# Mutating an antibody against a helix-turn-helix protein

The target is a DNA-binding helix-turn-helix protein: MQNIVEFIKEEMSNRGMTYDLLAEKAGTTRQNLWTKLNKNTRPNFETVRKILAALDYDLVVEKKKGAADPGEKEIADFFASTDEEQVSYECVQALFSTMGYSLELKTHKNEENVKQGIDNY

The starting antibody Fv, with each chain numbered sequentially: VH: QVQLKQSGAELMKPGASVKISCKATGYNVTSYDLEWVKQRPGHGLEWIGEIDPDSGTANYNEKFKGKATLTADTSSNTAYMQLSSLTSEDSAVYYCARAVIYIFFKHLSKVLDFWGQGTSVTVSS VL: DIQLTQSPASLSASVGETVTITCRASGNIHKALAWYQQKQGKSPQLLVYNAKRLGDGVPSRFSGSGSGTQYSLKINSLQPEDFGNYYCQHGGVHLLTFGGGTKLELK

A model of the two together, with the target as the first chain:
């Protein structure tokens, strides 16, 4: 099990990436990014998704061994009823886990990086 | 490295049945749904159905209910599609493909990230 | 059920030209749209997912765009290896649907 904030900081260190550069790629300010990663908060899901996208990671859903097929409707209903600005990454991760799924990170590289894969976020 | 290897080409008589295999390597087949796709010249790509290899549950395009039967054997990491009561309309290339589920904009997106090489089925007249 | 209408059905172009292929959904698909390339005699390969994300190893001359019901694939500066068939696809909660395809031929 890996703390997502620790993972992000480790990736920044391994790449020699500054808060300025990551904030620019993630469509936020340096101060906002620093606060999210350093104030021992539980960052919301949308914030983590944007930061991970800026680090060329996609979030994918994998079925755990023995999982019931599928809670796709339940997952869709959850997202339809949820403000991503309010729900933490860990909460979403726990929801998928109870449905028999795990959130996994898949590295993604583009020659020009399709601008974070995020329009106007 | 993810690969999907399908069984070889089949020449079949009308009314027969054929079973196509799709062996996964580089991952455990129970972690992803497998999709089946038909391609005839002039008809593009048609989705046949999908199987969850872990539960054995299959979902079908209404057009292929009664034509296709999807199964899986997790011990061999292999999925299967059986086509029954073959006609000339069933002459096509058939693909298996792995489905990945992305989370984007509060929605799930199923995407086919790896495809088998295809299996040609020819139904003689 | 979501239906995808892809246009044009065929397109002739020269190496170095820029082309655009469109895909229209019968309802809002919330950018859950992928594009596949199929070269002659080969299986389809993922080009674009989630409307605009390039698949692994896909050249930057490819770009996807769109939202709601309207989506496009643009190929800048066509190369000889780009000729073939292109398909859009939506995979939602229940069903996978493909567009009718676009055949891109050398003029």
């Amino acid at each position: 099990m890996q703390n997502i904030v620790e993972f992000i900081k480790e990736e920044m260190s391994n790449r020699g990436m500054t808060y300025d550069l990551l904030a620019e790629k993630a469509g936020t300010t340096r101060q906002n990014l620093w606060t999210k990663l350093n104030k021992n908060t539980r960052p919301n899901f949308e914030t983590v998704r944007k930061i991970l996208a800026a680090l060329d990671y996609d979030l994918v859903v994998e079925k755990k061994k023995g999982a019931a097929d599928p809670g796709e409707k339940e997952i869709a209903d959850f997202f339809a009823s949820t403000d991503e600005e309010q729900v933490s990454y860990e909460c979403v991760q726990a929801l998928f886990s109870t449905m028999g799924y795990s959130l996994e990170l898949k590295t993604h590289k583009n020659e020009e990086n399709v601008k974070q894969g995020i329009d106007n976020y | 490295q993810v690969q999907l290897k399908q069984s070889g080409a089949e020449l079949m008589k009308p009314g027969a049945s054929v079973k196509i295999s799709c062996k996964a390597t580089g991952y455990n087949v129970t972690s992803y749904d497998l999709e089946w796709v038909k391609q005839r010249p002039g008809h593009g790509l048609e989705w046949i159905g999908e199987i969850d290899p872990d539960s054995g549950t299959a979902n079908y395009n209404e057009k292929f209910k009664g034509k296709a039967t999807l199964t899986a054997d997790t011990s061999s990491n292999t999925a299967y599609m059986q086509l029954s009561s073959l006609t000339s309309e069933d002459s096509a290339v058939y693909y298996c493909a792995r489905a990945v589920i992305y989370i984007f904009f509060k929605h799930l997106s199923k995407v086919l990230d790896f495809w088998g090489q295809g299996t040609s089925v020819t139904v003689s007249s | 059920d979501i239906q995808l209408t892809q246009s044009p059905a065929s397109l002739s172009a020269s190496v170095g030209e820029t082309v655009t292929i469109t895909c229209r959904a019968s309802g809002n698909i919330h950018k859950a749209l992928a594009w596949y390339q199929q070269k002659q005699g080969k299986s389809p390969q993922l080009l674009v997912y989630n409307a605009k994300r390039l698949g692994d190893g896909v050249p930057s001359r490819f770009s996807g765009s769109g939202s709601g019901t309207q989506y496009s694939l643009k190929i800048n500066s066509l190369q000889p290896e780009d000729f073939g068939n292109y398909y859009c696809q939506h995979g939602g909660v229940h069903l996978l649907t493909f567009g009718g395809g676009t055949k891109l031929e050398l003029k």

Every structure and binding effect described here is predicted by computation, not measured.

## Heavy-chain Ile103Val

What does trimming one carbon from this CDR-H3 side chain do?

Result: The modelled interaction gets much stronger, and this variant becomes the parent sequence. The starting antibody has no reliable placement on the target. Now Val103 nestles among target Phe45, Leu59, Val60, Phe79, Phe96 and Leu103, forming a backbone hydrogen bond with Leu59. Valine may simply fit this hydrophobic pocket better.

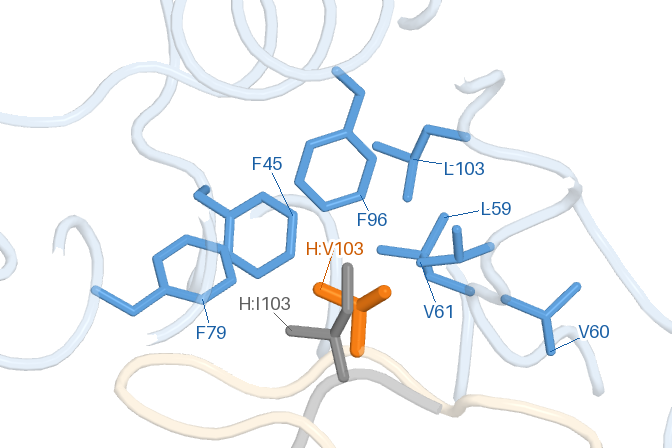
Heavy-chain Ile103Val near target Phe45, Leu59 and Phe79, with the old side chain gray, the new one orange and target residues blue. Here and below, any dashes link polar atoms that lie close in one sampled model; some don't hold up in repeat predictions, and the text doesn't count them.

## Heavy-chain Lys106Ile + light-chain Asp56Leu

What if two charged residues turn hydrophobic?

Result: Predicted binding hardly changes, so the parent sequence stays. Ile106 rests against target Phe79 as lysine did, and light-chain residue 56 still only grazes target His108. The pose shifts, trading some contacts for others.

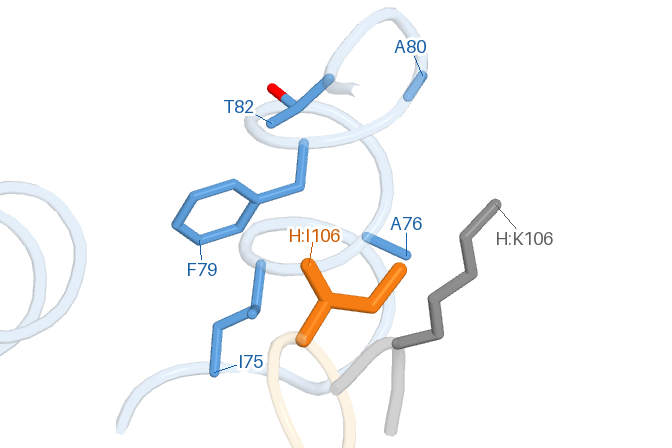
Heavy-chain Lys106Ile beside target Ala76, Phe79 and Thr82.

## Heavy-chain Ser55Asn + Ile101Pro

How do asparagine in CDR-H2 and proline in CDR-H3 fare?

Result: The variant is less likely to bind, by the model, and is dropped. Asn55 makes fuller contact with target Asp69, and Pro101 keeps the backbone hydrogen bond to target Val61. However, heavy-chain Val103 loses touch with target Phe96 and Leu103. Proline's rigidity might distort the loop, but neither mutation is tested alone.

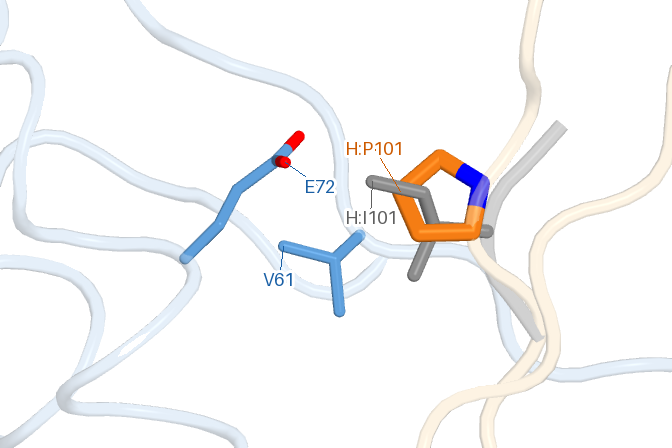
Heavy-chain Ile101Pro with target Val61 and Glu72.

## Light-chain Tyr49Phe

What happens when this framework residue sheds its hydroxyl?

Result: The modelled interaction gets far weaker, so tyrosine stays. Tyr49 lies against target Asp58 and hydrogen-bonds to it, whereas the variant cannot be placed with confidence. Phenylalanine keeps the ring but cannot donate that bond, suggesting that the hydroxyl is an anchor.

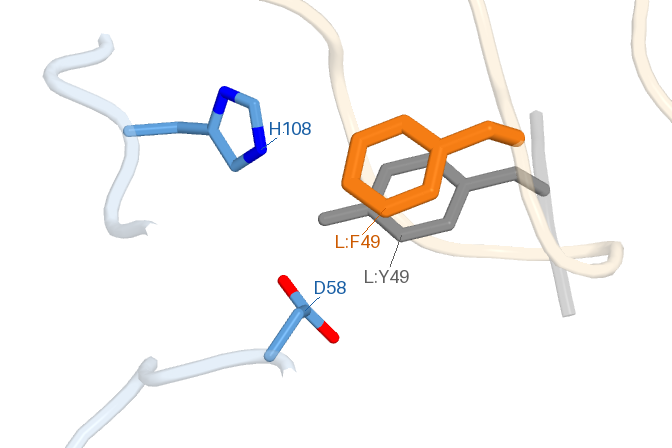
Light-chain Tyr49Phe near target Asp58 and His108.

## Heavy-chain Phe104Leu

What if leucine replaces this CDR-H3 ring?

Result: By the model, binding is about as likely as before, and the parent sequence is kept. Phe104 leans on target Arg49, while leucine only brushes Arg49 and Glu84. Heavy-chain Val103 again loses target Phe96 and Leu103, so that loss alone probably does not explain the proline variant's setback.

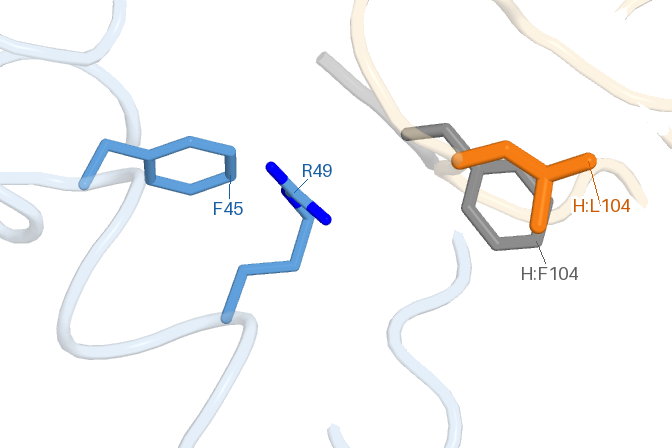
Heavy-chain Phe104Leu beside target Phe45 and Arg49.

## Heavy-chain Ser55Tyr + Val103Asp + light-chain Arg53Thr + His94Asn

What comes of changing four loops at once?

Result: This variant is far less likely to bind, by the model, and is discarded. No dependable pose remains. In the parent sequence, Ser55 and His94 only skim the target, Arg53 hydrogen-bonds to target His108, and Val103 fills the hydrophobic pocket. Burying aspartate's charge there is the likeliest problem, though the other mutations may contribute.

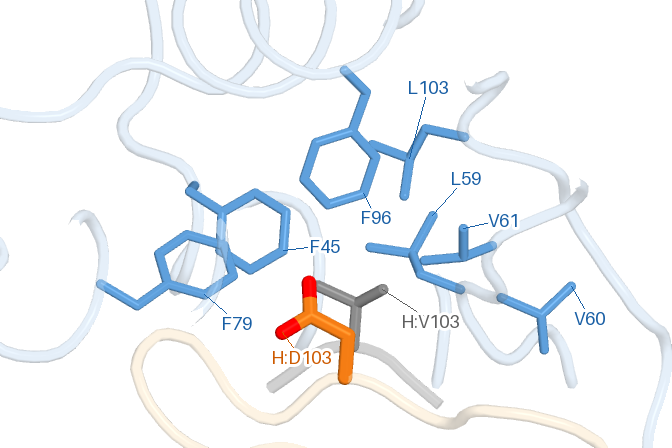
Heavy-chain Val103Asp, laid onto the earlier pose, among target Phe45, Leu59, Phe79 and Phe96.

## Heavy-chain Phe104Gln

How does a polar side chain do at position 104?

Result: The modelled interaction gets weaker, and phenylalanine remains. Glutamine swaps the ring's packing against target Arg49 for glancing contact with Arg49 and Glu84, and heavy-chain Asp54 loses its packing against target Lys65. Leucine makes the same local contacts without penalty, so hydrophobic character may be what matters.

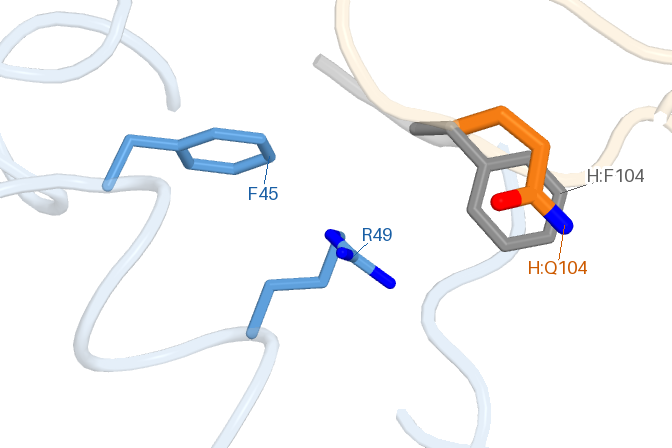
Heavy-chain Phe104Gln beside target Phe45 and Arg49.

## Light-chain Arg53Tyr + His94Tyr

What do tyrosines in CDR-L2 and CDR-L3 do?

Result: Binding becomes more likely, by the model, and both mutations join the parent sequence. Tyr53 stays against target His108 but gives up arginine's hydrogen bond. Where His94 only grazed target Glu72 and Lys73, Tyr94 settles against Pro70 and Lys73. That fuller packing plausibly helps, although this variant cannot separate the two mutations.

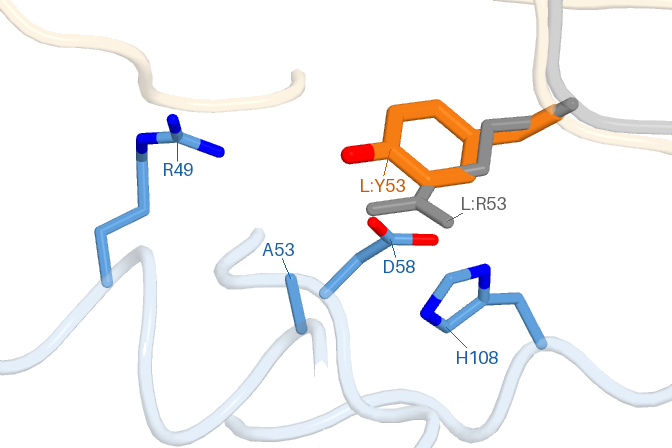
Light-chain Arg53Tyr near target Arg49, Asp58 and His108.

## Heavy-chain Val103Tyr + Leu108Ala + light-chain Tyr53Arg + Leu54Tyr

What if CDR-H3 and CDR-L2 each take two mutations?

Result: The modelled interaction becomes much weaker, and none is kept. The antibody has no convincing pose. Tyrosine probably overfills the Val103 pocket, while alanine would shorten the side chain that reaches target Glu72 and Ile75. Light-chain Tyr53 contacts target His108 in the parent sequence and Leu54 has no consistent partner. No single cause is established.

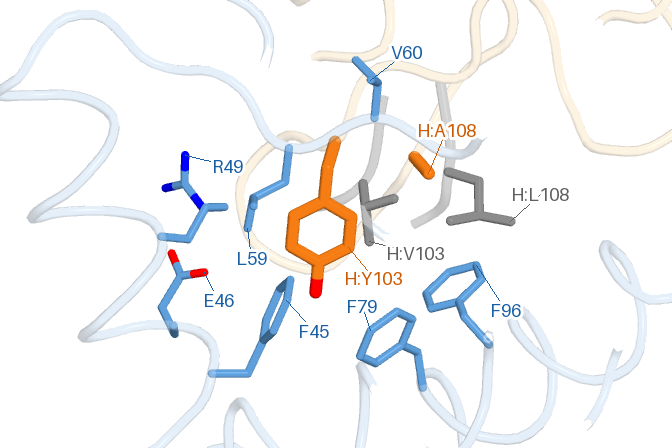
Heavy-chain Val103Tyr + Leu108Ala, laid onto the earlier pose, with target Phe45, Leu59 and Phe79.

## Heavy-chain Asp52Tyr

How does swapping a CDR-H2 acid for an aromatic play out?

Result: The modelled interaction gets stronger, and Tyr52 is carried forward. Aspartate forms a salt bridge with target Lys63 but sits near the negative Asp69. Tyrosine packs against both, adds target Ala67 and hydrogen-bonds to the backbone of target Lys64. Less repulsion and broader contact seem to outweigh the lost salt bridge.

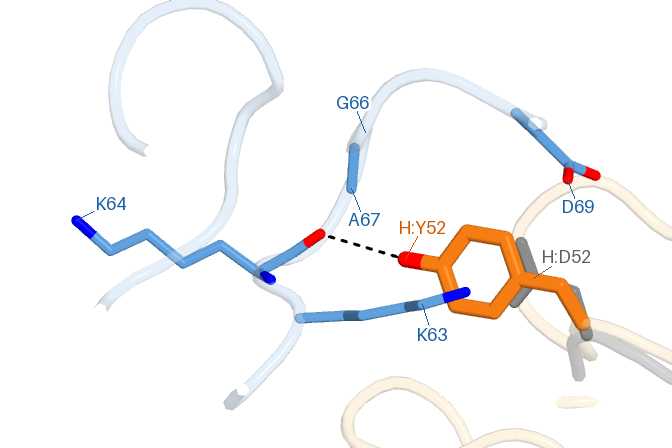
Heavy-chain Asp52Tyr with target Lys63, Lys64, Ala67 and Asp69.

## Heavy-chain Leu108Phe + light-chain Tyr53Glu

What about a ring in CDR-H3 and an acid in CDR-L2?

Result: Predicted binding holds level, and neither is adopted. Phe108 adds target Ala76 to leucine's contacts, and Glu53 still meets target His108. Possibly offsetting the gain, heavy-chain Val103 loses target Phe79, and heavy-chain Lys110 loses its salt bridge to target Glu72.

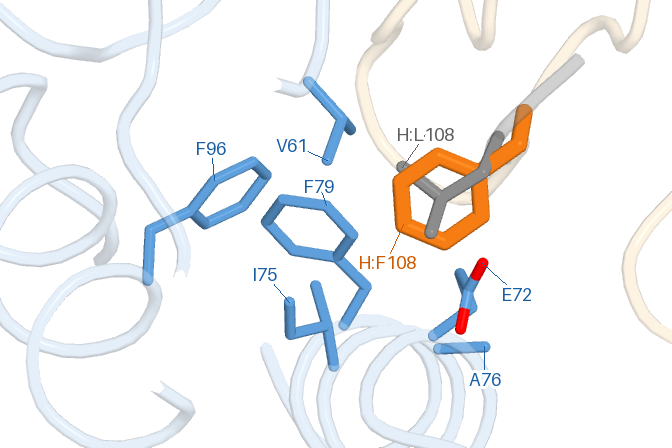
Heavy-chain Leu108Phe near target Glu72, Ile75 and Ala76.

## Light-chain Tyr53Arg

What does restoring arginine alone do?

Result: The modelled interaction is essentially unchanged, so Tyr53 stays. Both residues lie against target His108, and arginine's regained hydrogen bond brings no evident benefit. This points to light-chain Tyr94 as the source of the earlier two-tyrosine gain.

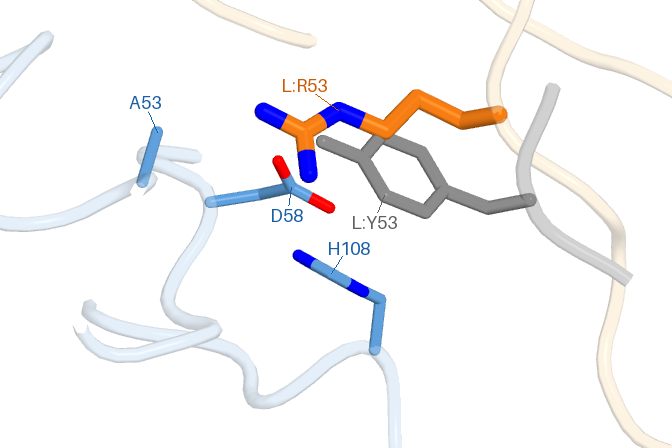
Light-chain Tyr53Arg beside target Ala53, Asp58 and His108.

## Heavy-chain Asp54Glu + Tyr102Phe + Phe105Glu + Lys106Phe

What happens when charges and rings are rearranged?

Result: The variant is more likely to bind, by the model, and becomes the parent sequence. Glu105 gives up phenylalanine's broad packing for a salt bridge with target Arg49, despite nearby Glu46. Phe106 replaces lysine's hydrogen bonds to the target backbone with packing against Phe45, Phe79, Thr82, Glu84 and Val87, largely the patch that Phe105 vacates.

Glu54 and Phe102 keep their predecessors' contacts, while heavy-chain Val103 loses packing against target Leu59 and Val60. Positions 105 and 106 look responsible for the gain, but no variant isolates them.

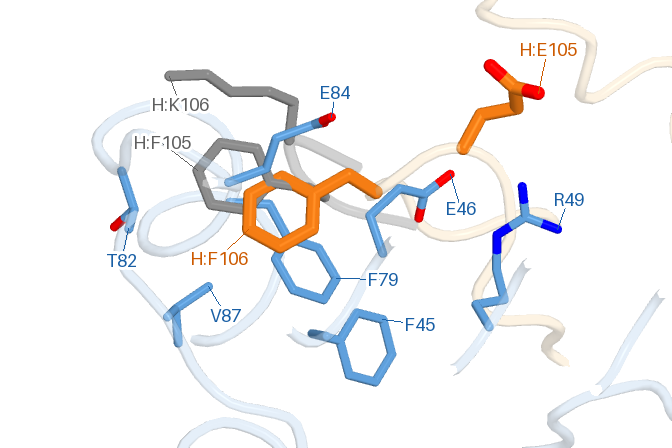
Heavy-chain Phe105Glu + Lys106Phe near target Phe45, Arg49 and Phe79, with the old binder laid onto the new pose.

## Heavy-chain Glu54Trp

How does tryptophan fare in CDR-H2?

Result: Little changes in the modelled interaction, and Glu54 is retained. Tryptophan still rests on target Lys65 but lacks glutamate's hydrogen bond to the backbone of target Gly66, suggesting that this bond is dispensable.

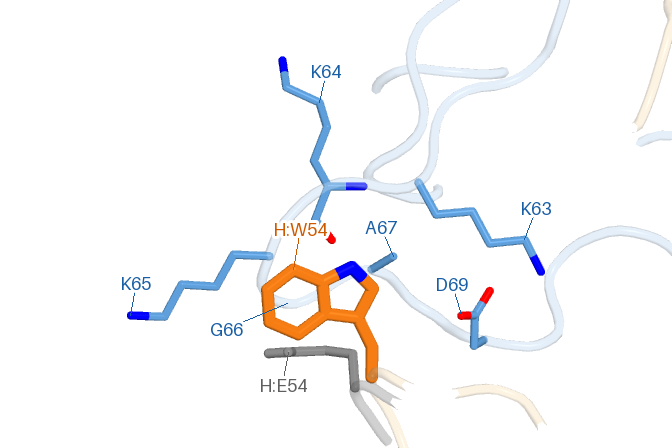
Heavy-chain Glu54Trp beside target Lys65 and Gly66.

## What this target wants

The best design carries heavy-chain Asp52Tyr + Asp54Glu + Tyr102Phe + Ile103Val + Phe105Glu + Lys106Phe and light-chain Arg53Tyr + His94Tyr. Its modelled interaction is far stronger than at the start, with a confidently predicted interface.

Its sequence: VH: QVQLKQSGAELMKPGASVKISCKATGYNVTSYDLEWVKQRPGHGLEWIGEIYPESGTANYNEKFKGKATLTADTSSNTAYMQLSSLTSEDSAVYYCARAVIFVFEFHLSKVLDFWGQGTSVTVSS VL: DIQLTQSPASLSASVGETVTITCRASGNIHKALAWYQQKQGKSPQLLVYNAKYLGDGVPSRFSGSGSGTQYSLKINSLQPEDFGNYYCQHGGVYLLTFGGGTKLELK

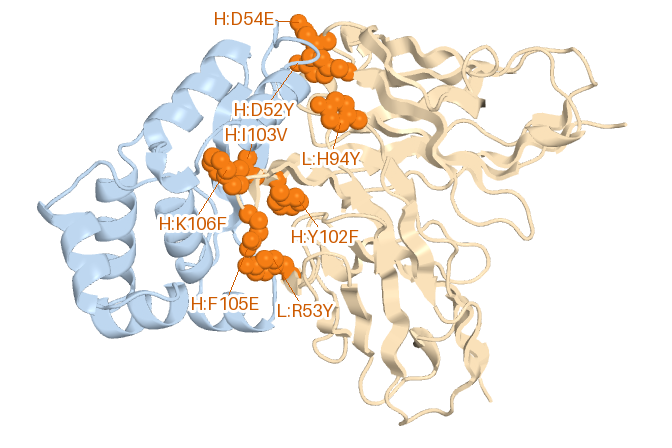
The final complex, with the target pale blue, the binder pale orange and side chains that differ from the start as orange spheres.

The predictions favor a CDR-H3 whose backbone pairs with the target strand at Leu59 and Val61, setting a small hydrophobic side chain, heavy-chain Val103, into the phenylalanine-lined pocket. Around it, they favor hydrophobic heavy-chain residues at 104 and 108 and, less certainly, an acid at 105 paired with a ring at 106.

Further out, they favor tyrosines: light-chain 49 to hydrogen-bond with target Asp58, heavy-chain 52 to span target Lys63 and Asp69, and probably light-chain 94 against target Lys73. Light-chain 53 and heavy-chain 54 tolerate variety.

The predictions argue against removing the light-chain Tyr49 hydroxyl, placing glutamine at heavy-chain 104, or putting extra bulk, and probably charge, at heavy-chain 103.